The target is a MoaD/ThiS family protein from Thermodesulfobacteriota. The site is one face of a helix together with the strand and loop beside it, where a hydrophobic patch lies next to several acidic side chains. The binder is a nanobody, and both chains are numbered sequentially rather than by an antibody scheme. Every structure and every shift in binding here is computed, with no measurement to confirm it.

Target sequence: MKIRTHAPLDKIMGPAKELTFQTPIPLSDLLRFLMEETPELKPYAGFRPGDVQPYGLLVWRGGKLLTLSDVVNPMDELEMIPMVAGG

Starting nanobody: QVQLVESGGGLVQTGDSLRLSCAASGRTSSLVYMGWFRQAPGKERELVAAIQLRIGVTYYADFAKGRFTISRDNAKNMLYLRMSSLKPEDTAVYYCAAMDRPGRGRTEEEYDYWGQGTQVTVSS

Computed backbone of the complex, before any changes:
């Protein structure tokens, strides 16, 4: 999986991230993993049980906005865009 | 606590394949990462490969990419390292390691539980 980021996420987790895993997972599990690695993502990628979207993040796949329950695949290319301009 | 026991090391020739195994026992449900490290004589211990146990994200050192495969059997609490195209430079003691806290799983300092190691020797 390849993940591209936009400011200020590029300063937090880098401008791009590559992940290798074998089985499709919910977007919520991917975001939980990223926050476990990089706690500074929590203001953007955080969510509560039952949420459809994370608090401060848009996740795009091929021009399609993903929800937390959407399944992401090992070969997906994702784009992560913060909803709050931060800098 | 967690106990780790490696097996499958030995003497092989350049180009051979070998599979290392690591049996984990004790409080294994709290583990977040497992990994393989190696230490050659006179060198520091270095990461070979790591696997995150919840979603299965894997990491490989550059020298291991394309030649080594980390995997695990959740039901048996076993970690594996399949090594192929072995070179004399791969000669080392190989250690199974585990960590039970959040982190990136790529540095030796993150791992609290260690096996005794298994010797791999690759002859030319």
């Amino acid at each position: 999986m390849k993940i591209r980021t936009h400011a200020p996420l590029d300063k937090i987790m880098g401008p791009a991230k590559e992940l290798t895993f074998q089985t499709p997972i919910p977007l919520s599990d991917l975001l939980r993993f990223l926050m476990e690695e990089t706690p500074e993502l929590k203001p953007y990628a955080g969510f509560r049980p039952g949420d459809v979207q994370p608090y401060g993040l848009l996740v795009w796949r091929g021009g399609k906005l993903l929800t937390l329950s959407d399944v992401v695949n090992p070969m997906d290319e994702l784009e992560m865009i913060p909803m709050v301009a931060g800098g | 606590q967690v106990q780790l026991v490696e097996s499958g090391g030995g003497l092989v020739q350049t180009g051979d394949s070998l599979r290392l195994s690591c049996a984990a026992s004790g409080r294994t449900s709290s583990l977040v990462y497992m990994g393989w490290f190696r230490q050659a004589p006179g060198k520091e211990r270095e990461l070979v490969a790591a696997i995150q146990l919840r979603i299965g994200v894997t990491y490989y050192a550059d020298f291991a990419k394309g030649r080594f495969t980390i995997s695990r059997d959740n039901a048996k609490n076993m970690l594996y390292l399949r090594m192929s195209s072995l070179k004399p430079e791969d000669t080392a003691v190989y250690y199974c390691a585990a960590m039970d806290r959040p982190g990136r799983g790529r540095t030796e300092e993150e791992y609290d539980y260690w096996g005794q190691g298994t010797q791999v020797t690759v002859s030319s």

The starting design, which is the first running best, meets the target mainly through CDR2. Its Gln52, Ile55 and Val57 gather around target Phe33, and its Thr58 forms a backbone-to-backbone hydrogen bond with target Thr20. Binder Arg54 makes a salt bridge with target Glu36, and binder Tyr59 hydrogen-bonds to target Glu37. From CDR3, Arg104 hydrogen-bonds to target Thr38 and the Glu37 backbone.

Trial 1 examines Tyr33 to Phe in the binder's CDR1, Val57 to Leu and Thr58 to Asn in CDR2, and Arg104 to Glu in CDR3. Predicted binding is greatly diminished. The variant cannot be placed reliably on the target, so its new contacts are unknown. Glu104 would put a negative charge where arginine lay against target Glu37, which makes repulsion a plausible cause, but any of the four changes could contribute.

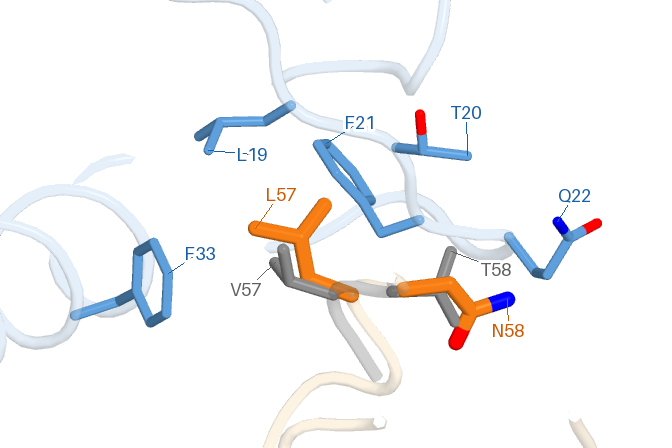
Val57 to Leu and Thr58 to Asn, overlaid on the earlier pose near target Thr20, Phe21 and Phe33, with old side chains gray, new ones orange and target residues blue. Dashes in these pictures mark polar contacts in a single prediction; some don't hold up in repeat predictions, and the text doesn't count them.

In trial 2, with binder Tyr33 changed to Leu, the hold on the target is expected to loosen. The tyrosine only grazes target Phe33 and Glu37, and leucine makes no lasting contact. Binder Ile55 gains contact with target Asp29, but Arg104 loses its hydrogen bonds to the target. The aromatic ring may therefore help position its neighbors despite touching so little itself.

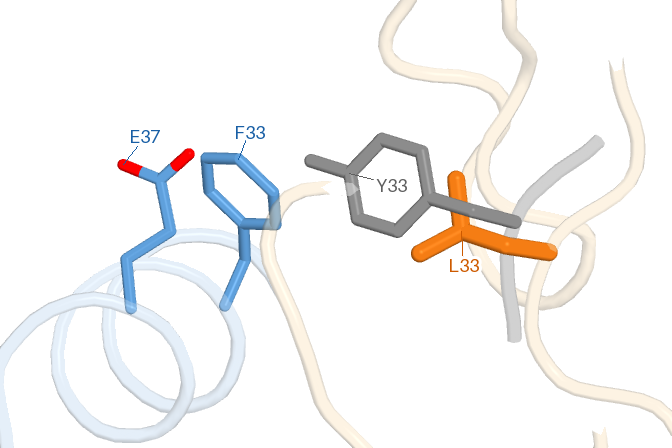
Binder Tyr33 to Leu, beside target Phe33 and Glu37.

Trial 3 combines Arg54 to Tyr and Tyr59 to Ile in CDR2, and this variant is predicted to bind far less tightly than the running best. Tyr54 offers target Glu36 a neutral hydrogen bond in place of a salt bridge. Ile59 has no polar group for target Glu37 and falls out of contact, while binder Arg104 loses its bond to target Thr38. Weaker pairing with the acidic helix probably matters, though the two changes cannot be separated.

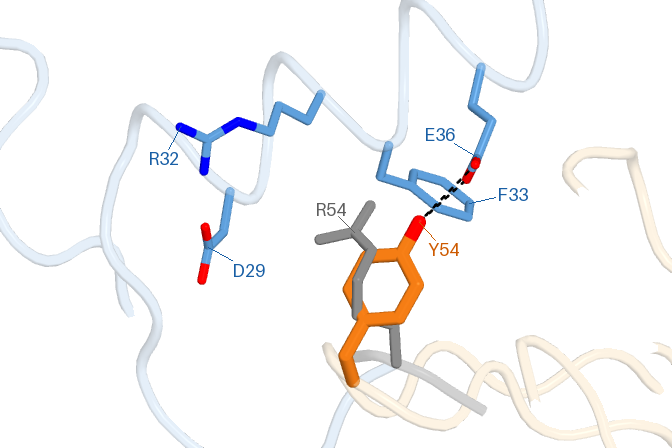
Arg54 to Tyr, with target Asp29, Arg32, Phe33 and Glu36.

Trial 4, Val57 to Ala, is computed to be a setback. Valine rests against both Phe21 and Phe33 of the target, whereas alanine reaches only Phe33. New hydrogen bonds appear from binder Tyr33 to target Glu37 and from binder Gln52 to target Glu36, yet they apparently do not make up for the hydrophobic bulk removed from beside the rings.

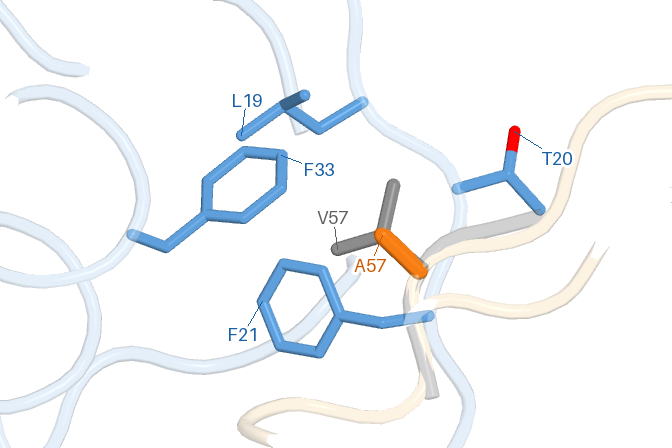
Val57 to Ala, near target Leu19, Phe21 and Phe33.

Trial 5 pairs Arg54 to Glu with Ile55 to Leu. The modelled affinity is much lower than that of the running best. Arginine pairs with target Glu36 and isoleucine lies against target Ile25 and Phe33, but no dependable binding arrangement emerges for their replacements. A carboxylate facing the acidic helix is a likely liability, and the different branching of leucine may add to it.

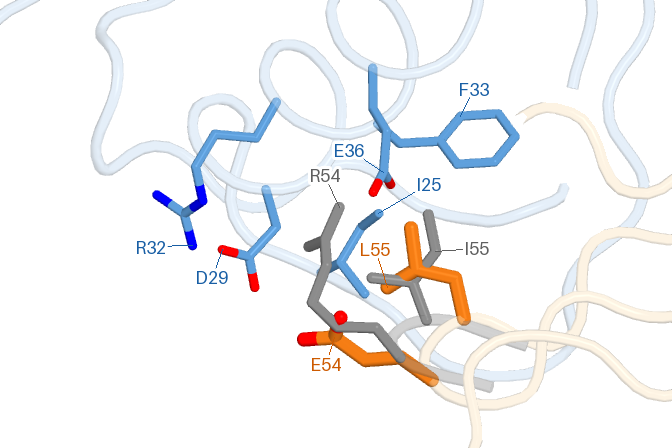
Arg54 to Glu and Ile55 to Leu, with target Ile25, Asp29, Phe33 and Glu36.

With Ile55 to Val and Val57 to Ile included in trial 6, the binder is expected to track the running best closely. The longer Ile57 keeps target Phe21 and Phe33 and extends to Leu19. The shorter Val55 touches target Asp29 instead of Ile25 and Phe33. Binder Arg54 adds a salt bridge to Asp29, while Arg104 loses its bond to target Thr38. Gains and losses seem to cancel, and the starting design remains the running best.

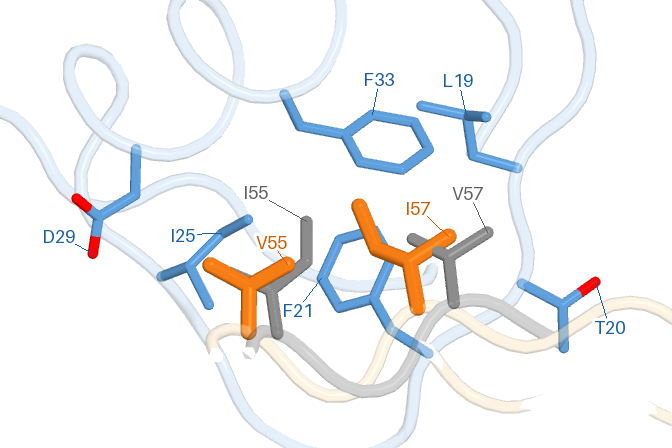
Ile55 to Val and Val57 to Ile, among target Leu19, Phe21, Ile25, Asp29 and Phe33.

Trial 7 examines Thr58 to Met together with Arg104 to Lys. Predicted binding is enhanced. Met58 keeps the backbone hydrogen bond to target Thr20 and also lies along Thr20, Phe21 and Gln22. Lys104 stays against target Glu37 without arginine's hydrogen bonds. The long, flexible methionine covering the target loop is a plausible source of the gain, although neither change is tested alone. Both are carried forward.

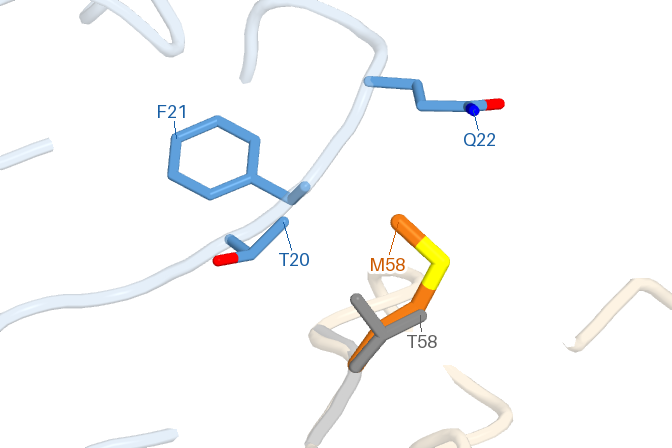
Thr58 to Met, alongside target Thr20, Phe21 and Gln22.

In trial 8, once Gln52 in CDR2 is changed to Leu, the binder's hold is predicted to loosen sharply. Either side chain touches target Phe33, but with leucine present, binder Val57 loses target Phe21. The branched leucine may shift how the loop sits on the patch, so extra hydrophobicity beside an aromatic ring does not automatically help.

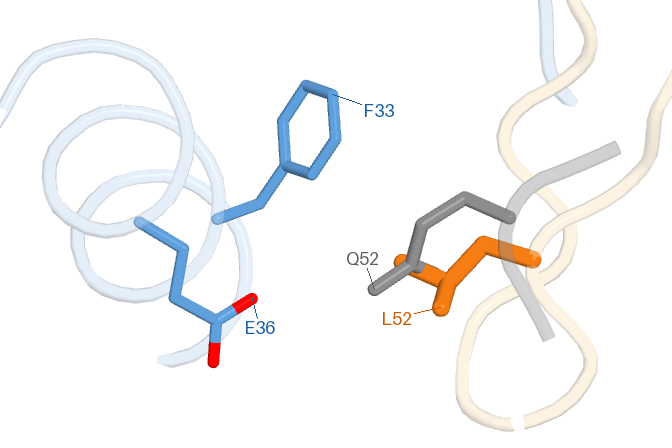
Gln52 to Leu, beside target Phe33 and Glu36.

Trial 9 carries Gln52 to Arg and Ile55 to Val, and is computed to bind less tightly than the running best. Arg52 keeps target Phe33 and adds a salt bridge to Glu36. Val55 touches target Ile25, Asp29 and Phe33, just as isoleucine now does. However, binder Val57 again loses target Phe21, and Lys104 leaves target Glu37. The new charge pair seems to come at the expense of fit elsewhere.

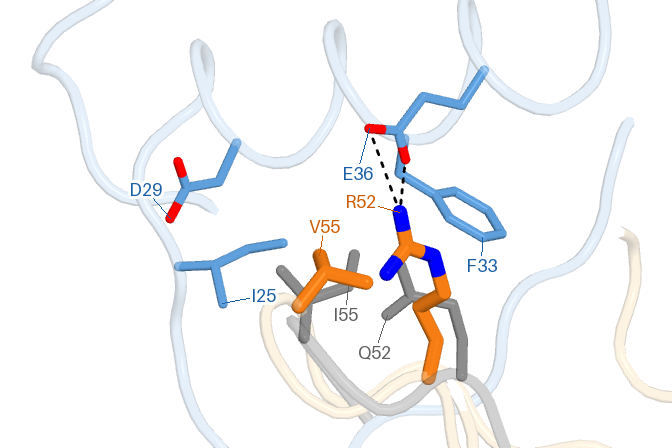
Gln52 to Arg and Ile55 to Val, with target Ile25, Asp29, Phe33 and Glu36.

Trial 10, Tyr59 to His in CDR2, is a predicted improvement. Tyrosine hydrogen-bonds to target Glu37, while the smaller histidine only brushes it. The contacts do not explain the gain, but they do suggest that this hydrogen bond is dispensable. His59 joins Met58 and Lys104 in the running best.

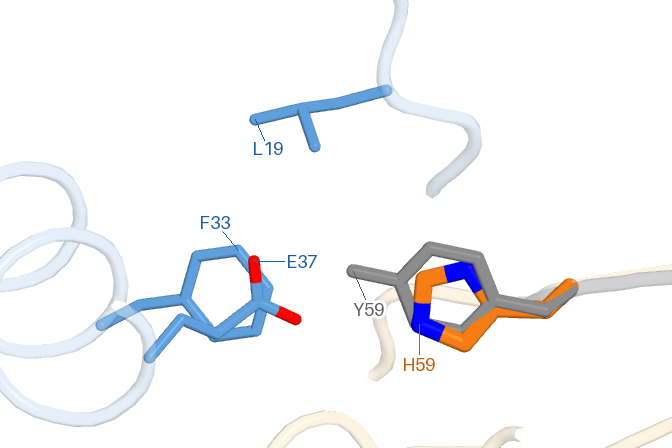
Tyr59 to His, near target Leu19, Phe33 and Glu37.

Trial 11 changes binder Tyr33 to Trp, Ile55 to Trp, His59 back to Tyr and, in CDR3, Gly103 to Asp. Its computed affinity is far lower than that of the running best. Trp33 meets target Phe33, and Trp55 spreads over target Asp29, Arg32, Phe33 and Glu36 while giving up Ile25. Tyr59 regains its bond to target Glu37 and touches Leu19 and Phe33. Asp103 makes no stable contact where glycine skimmed target Glu36 and Glu37. Broader contact evidently need not help: bulky rings, an acid near acids and the reversal of trial 10 may all carry a cost.

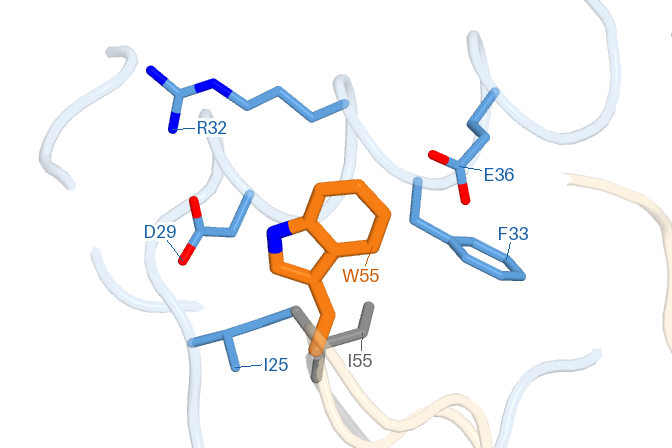
Ile55 to Trp, with target Ile25, Asp29, Arg32, Phe33 and Glu36.

With Arg54 to Asp as the only change in trial 12, the binder is expected to underperform the running best. Arginine bridges to target Glu36, though it also sits near the positive target Arg32. The short, negative aspartate engages neither. This suggests that the salt bridge is worth more than relief from the nearby like charge.

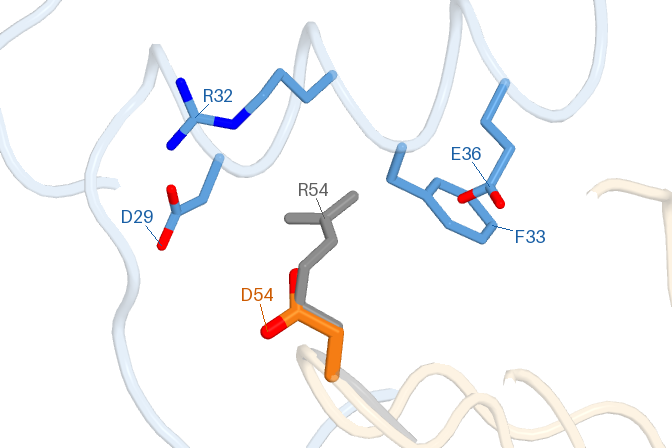
Arg54 to Asp, near target Asp29, Arg32 and Glu36.

Trial 13 examines Ile55 to Val and Val57 to Ile in CDR2, with Met99 to Arg and Gly105 to Ala in CDR3. Modelled binding is enhanced. Val55 retains target Ile25, Asp29 and Phe33, and Ile57 adds target Leu19 to Phe21 and Phe33. Binder positions 99 and 105 have no lasting target contact before or after, but Pro102 now meets target Glu36, and binder Arg106 is no longer close to the positive target Lys17. The CDR2 pair makes little difference in trial 6, so the gain may depend on a reshaped CDR3 or on the changes adopted since. All four changes are carried forward.

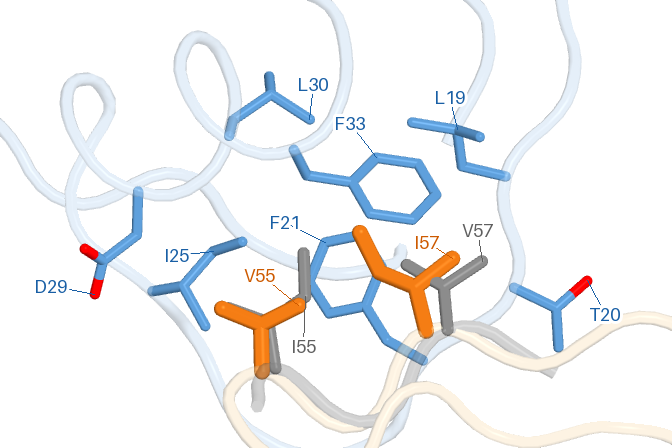
Ile55 to Val and Val57 to Ile, with target Leu19, Phe21, Ile25, Asp29, Leu30 and Phe33.

In trial 14, provided Gln52 to Thr and Met58 to Leu are present, the hold on the target is predicted to loosen greatly. Thr52 still touches target Phe33. Leu58 keeps the backbone bond and contact with target Thr20 but loses Phe21. Reduced coverage of the loop may be part of the cost, and so may the loss of glutamine, whose replacement alone is damaging in trial 8.

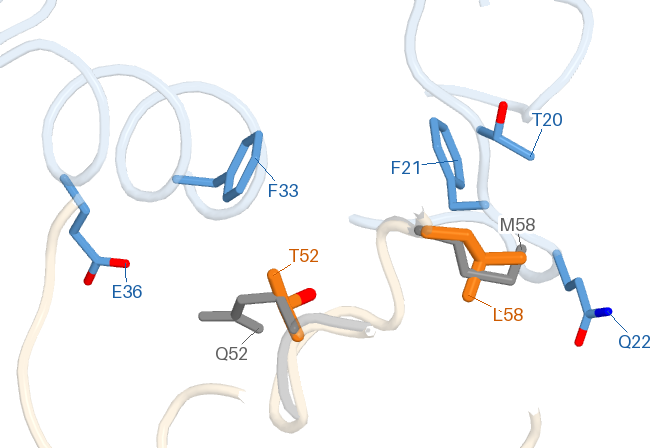
Gln52 to Thr and Met58 to Leu, near target Thr20, Phe21, Gln22 and Phe33.

Trial 15 returns Ile57 to Val, Met58 to Thr, Lys104 to Arg and Ala105 to Gly. This variant is computed to bind much less tightly than the running best. Val57 no longer reaches target Leu19, and Thr58 retains only its backbone bond to target Thr20. Arg104 touches target Glu37 but comes close to the like charge of Lys17, while position 105 stays out of contact. The result supports the adopted residues as a group, without ranking them.

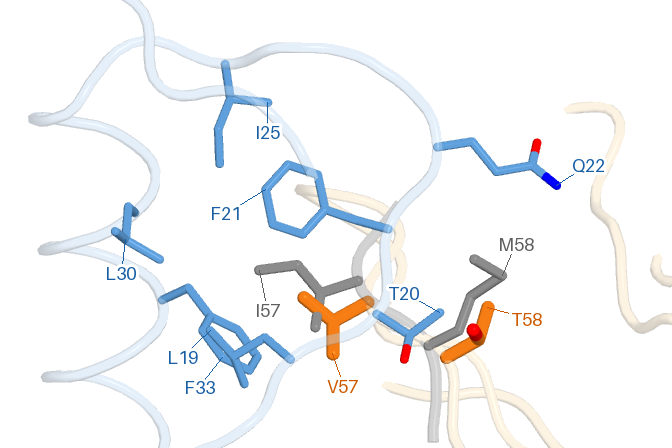
Ile57 to Val and Met58 to Thr, with target Leu19, Thr20, Phe21 and Phe33.

Trial 16, with binder Tyr33 to Arg, Pro102 to Met, Gly103 to Asp and Arg106 to Lys, is predicted to be a large setback. In the running best, Tyr33 hydrogen-bonds to target Glu37 and Arg106 forms a salt bridge with it. Pro102 rests on target Glu36, and Gly103 bonds to that residue backbone to backbone. None of the replacements holds a contact. Binder Arg54 also loses target Asp29, and Lys104 loses Glu37. Proline and glycine may set a loop shape that presents CDR3 to the helix, and positive charge alone appears insufficient.

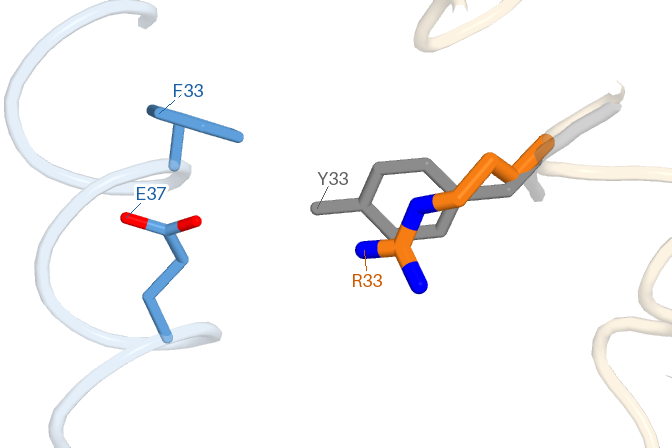
Binder Tyr33 to Arg, beside target Phe33 and Glu37.

Trial 17 changes binder Tyr33 to His, Gln52 to Val, Ile57 to Ala and His59 to Asn. The expected affinity is far below that of the running best. No trustworthy placement is found for the variant. Every replacement is smaller, which could weaken both the Tyr33 bond to target Glu37 and the cover over target Leu19, Phe21 and Phe33. Only alanine at 57 has been tried alone, with a loss in trial 4.

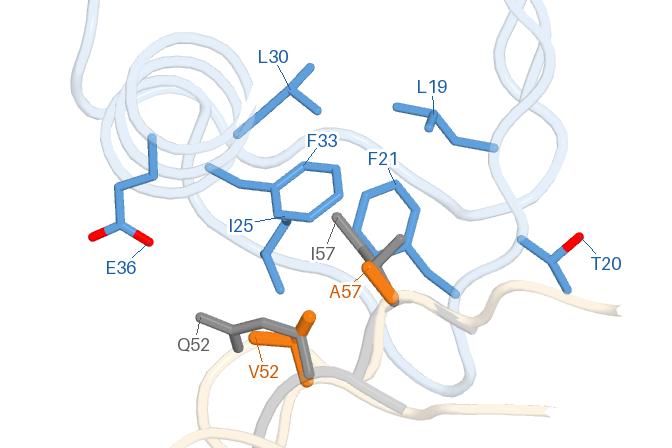
Gln52 to Val and Ile57 to Ala, with target Leu19, Phe21, Phe33 and Glu36.

As long as Val55 to Leu and Lys104 to Trp are included, as in trial 18, the binder is predicted to underperform the running best. Leu55 keeps target Asp29 but loses Ile25 and Phe33. Trp104 trades lysine's close contact with target Glu37 for a backbone hydrogen bond. Elsewhere, binder Arg54 loses its salt bridge to target Glu36, Pro102 leaves that residue, and Ile57 leaves target Leu19. The scattered losses suggest that one or both larger side chains displace the binder.

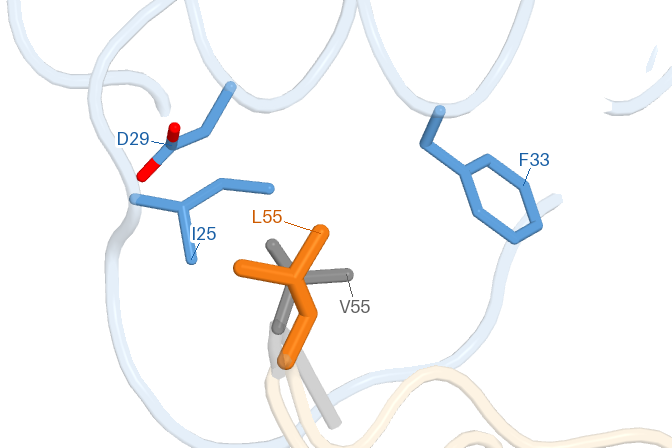
Val55 to Leu, near target Ile25, Asp29 and Phe33.

Trial 19 examines Arg54 to Leu, Ile57 to Val, Gly103 to Ala and Arg106 to Leu. Computed binding is strongly diminished. The leucines make no stable contact, so the salt bridges to target Asp29, Glu36 and Glu37 vanish. Val57 loses target Leu19, Ala103 lacks glycine's backbone bond to Glu36, and binder Lys104 ends up near target Lys17. Charge pairing and hydrophobic contact suffer together, so no single change can be blamed.

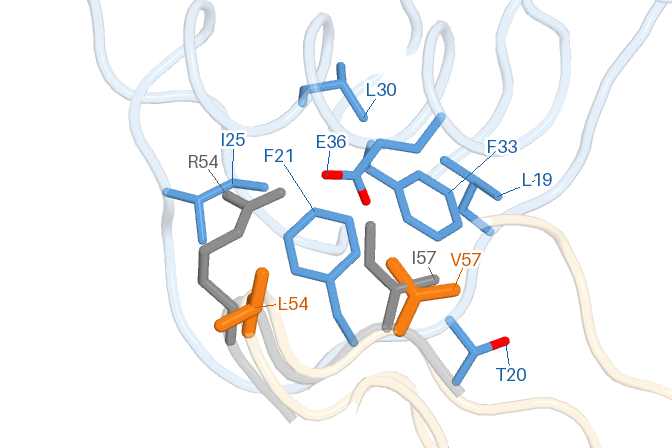
Arg54 to Leu and Ile57 to Val, with target Leu19, Phe21, Phe33 and Glu36.

The overall best is the design from trial 13, which has a confidently modelled interface and is predicted to bind far better than the start. It carries Ile55 to Val, Val57 to Ile, Thr58 to Met, Tyr59 to His, Met99 to Arg, Arg104 to Lys and Gly105 to Ala.

Final nanobody: QVQLVESGGGLVQTGDSLRLSCAASGRTSSLVYMGWFRQAPGKERELVAAIQLRVGIMHYADFAKGRFTISRDNAKNMLYLRMSSLKPEDTAVYYCAARDRPGKARTEEEYDYWGQGTQVTVSS

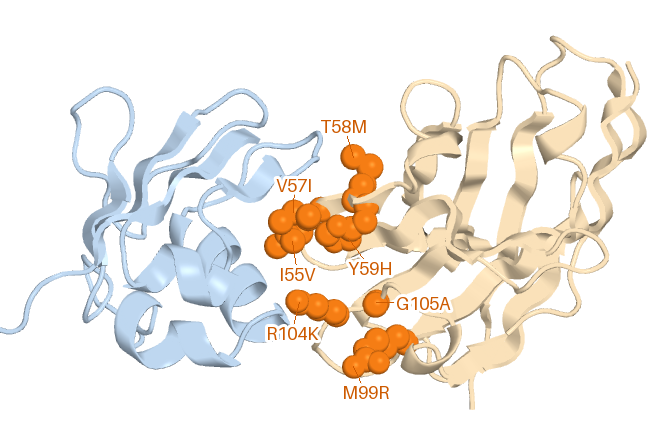
The whole final complex, with the target pale blue, the binder pale orange and side chains that differ from the start as orange spheres.

On the target's hydrophobic patch, the predictions favor medium-sized, beta-branched side chains from CDR2: valine or isoleucine at 55 against target Ile25 and Phe33, and isoleucine at 57 across Leu19, Phe21 and Phe33. They favor keeping glutamine at 52 beside Phe33, and placing methionine at 58, where it covers target Thr20 and Phe21 while its backbone pairs with Thr20. Histidine is preferred to tyrosine at 59, for reasons the contacts do not reveal.

Along the acidic helix, the predictions favor binder Arg54 facing target Asp29 and Glu36, binder Tyr33, Lys104 and Arg106 around Glu37, and binder Pro102 and Gly103 against Glu36. Support for the CDR3 residues, including the non-contacting Arg99 and Ala105, comes only from combined changes. The clearest things to avoid in the binder are leucine at 33 or 52, aspartate at 54 and alanine at 57. Acids at 103 or 104, and leucine or tryptophan at 55, are also suspect, though they appear only alongside other changes.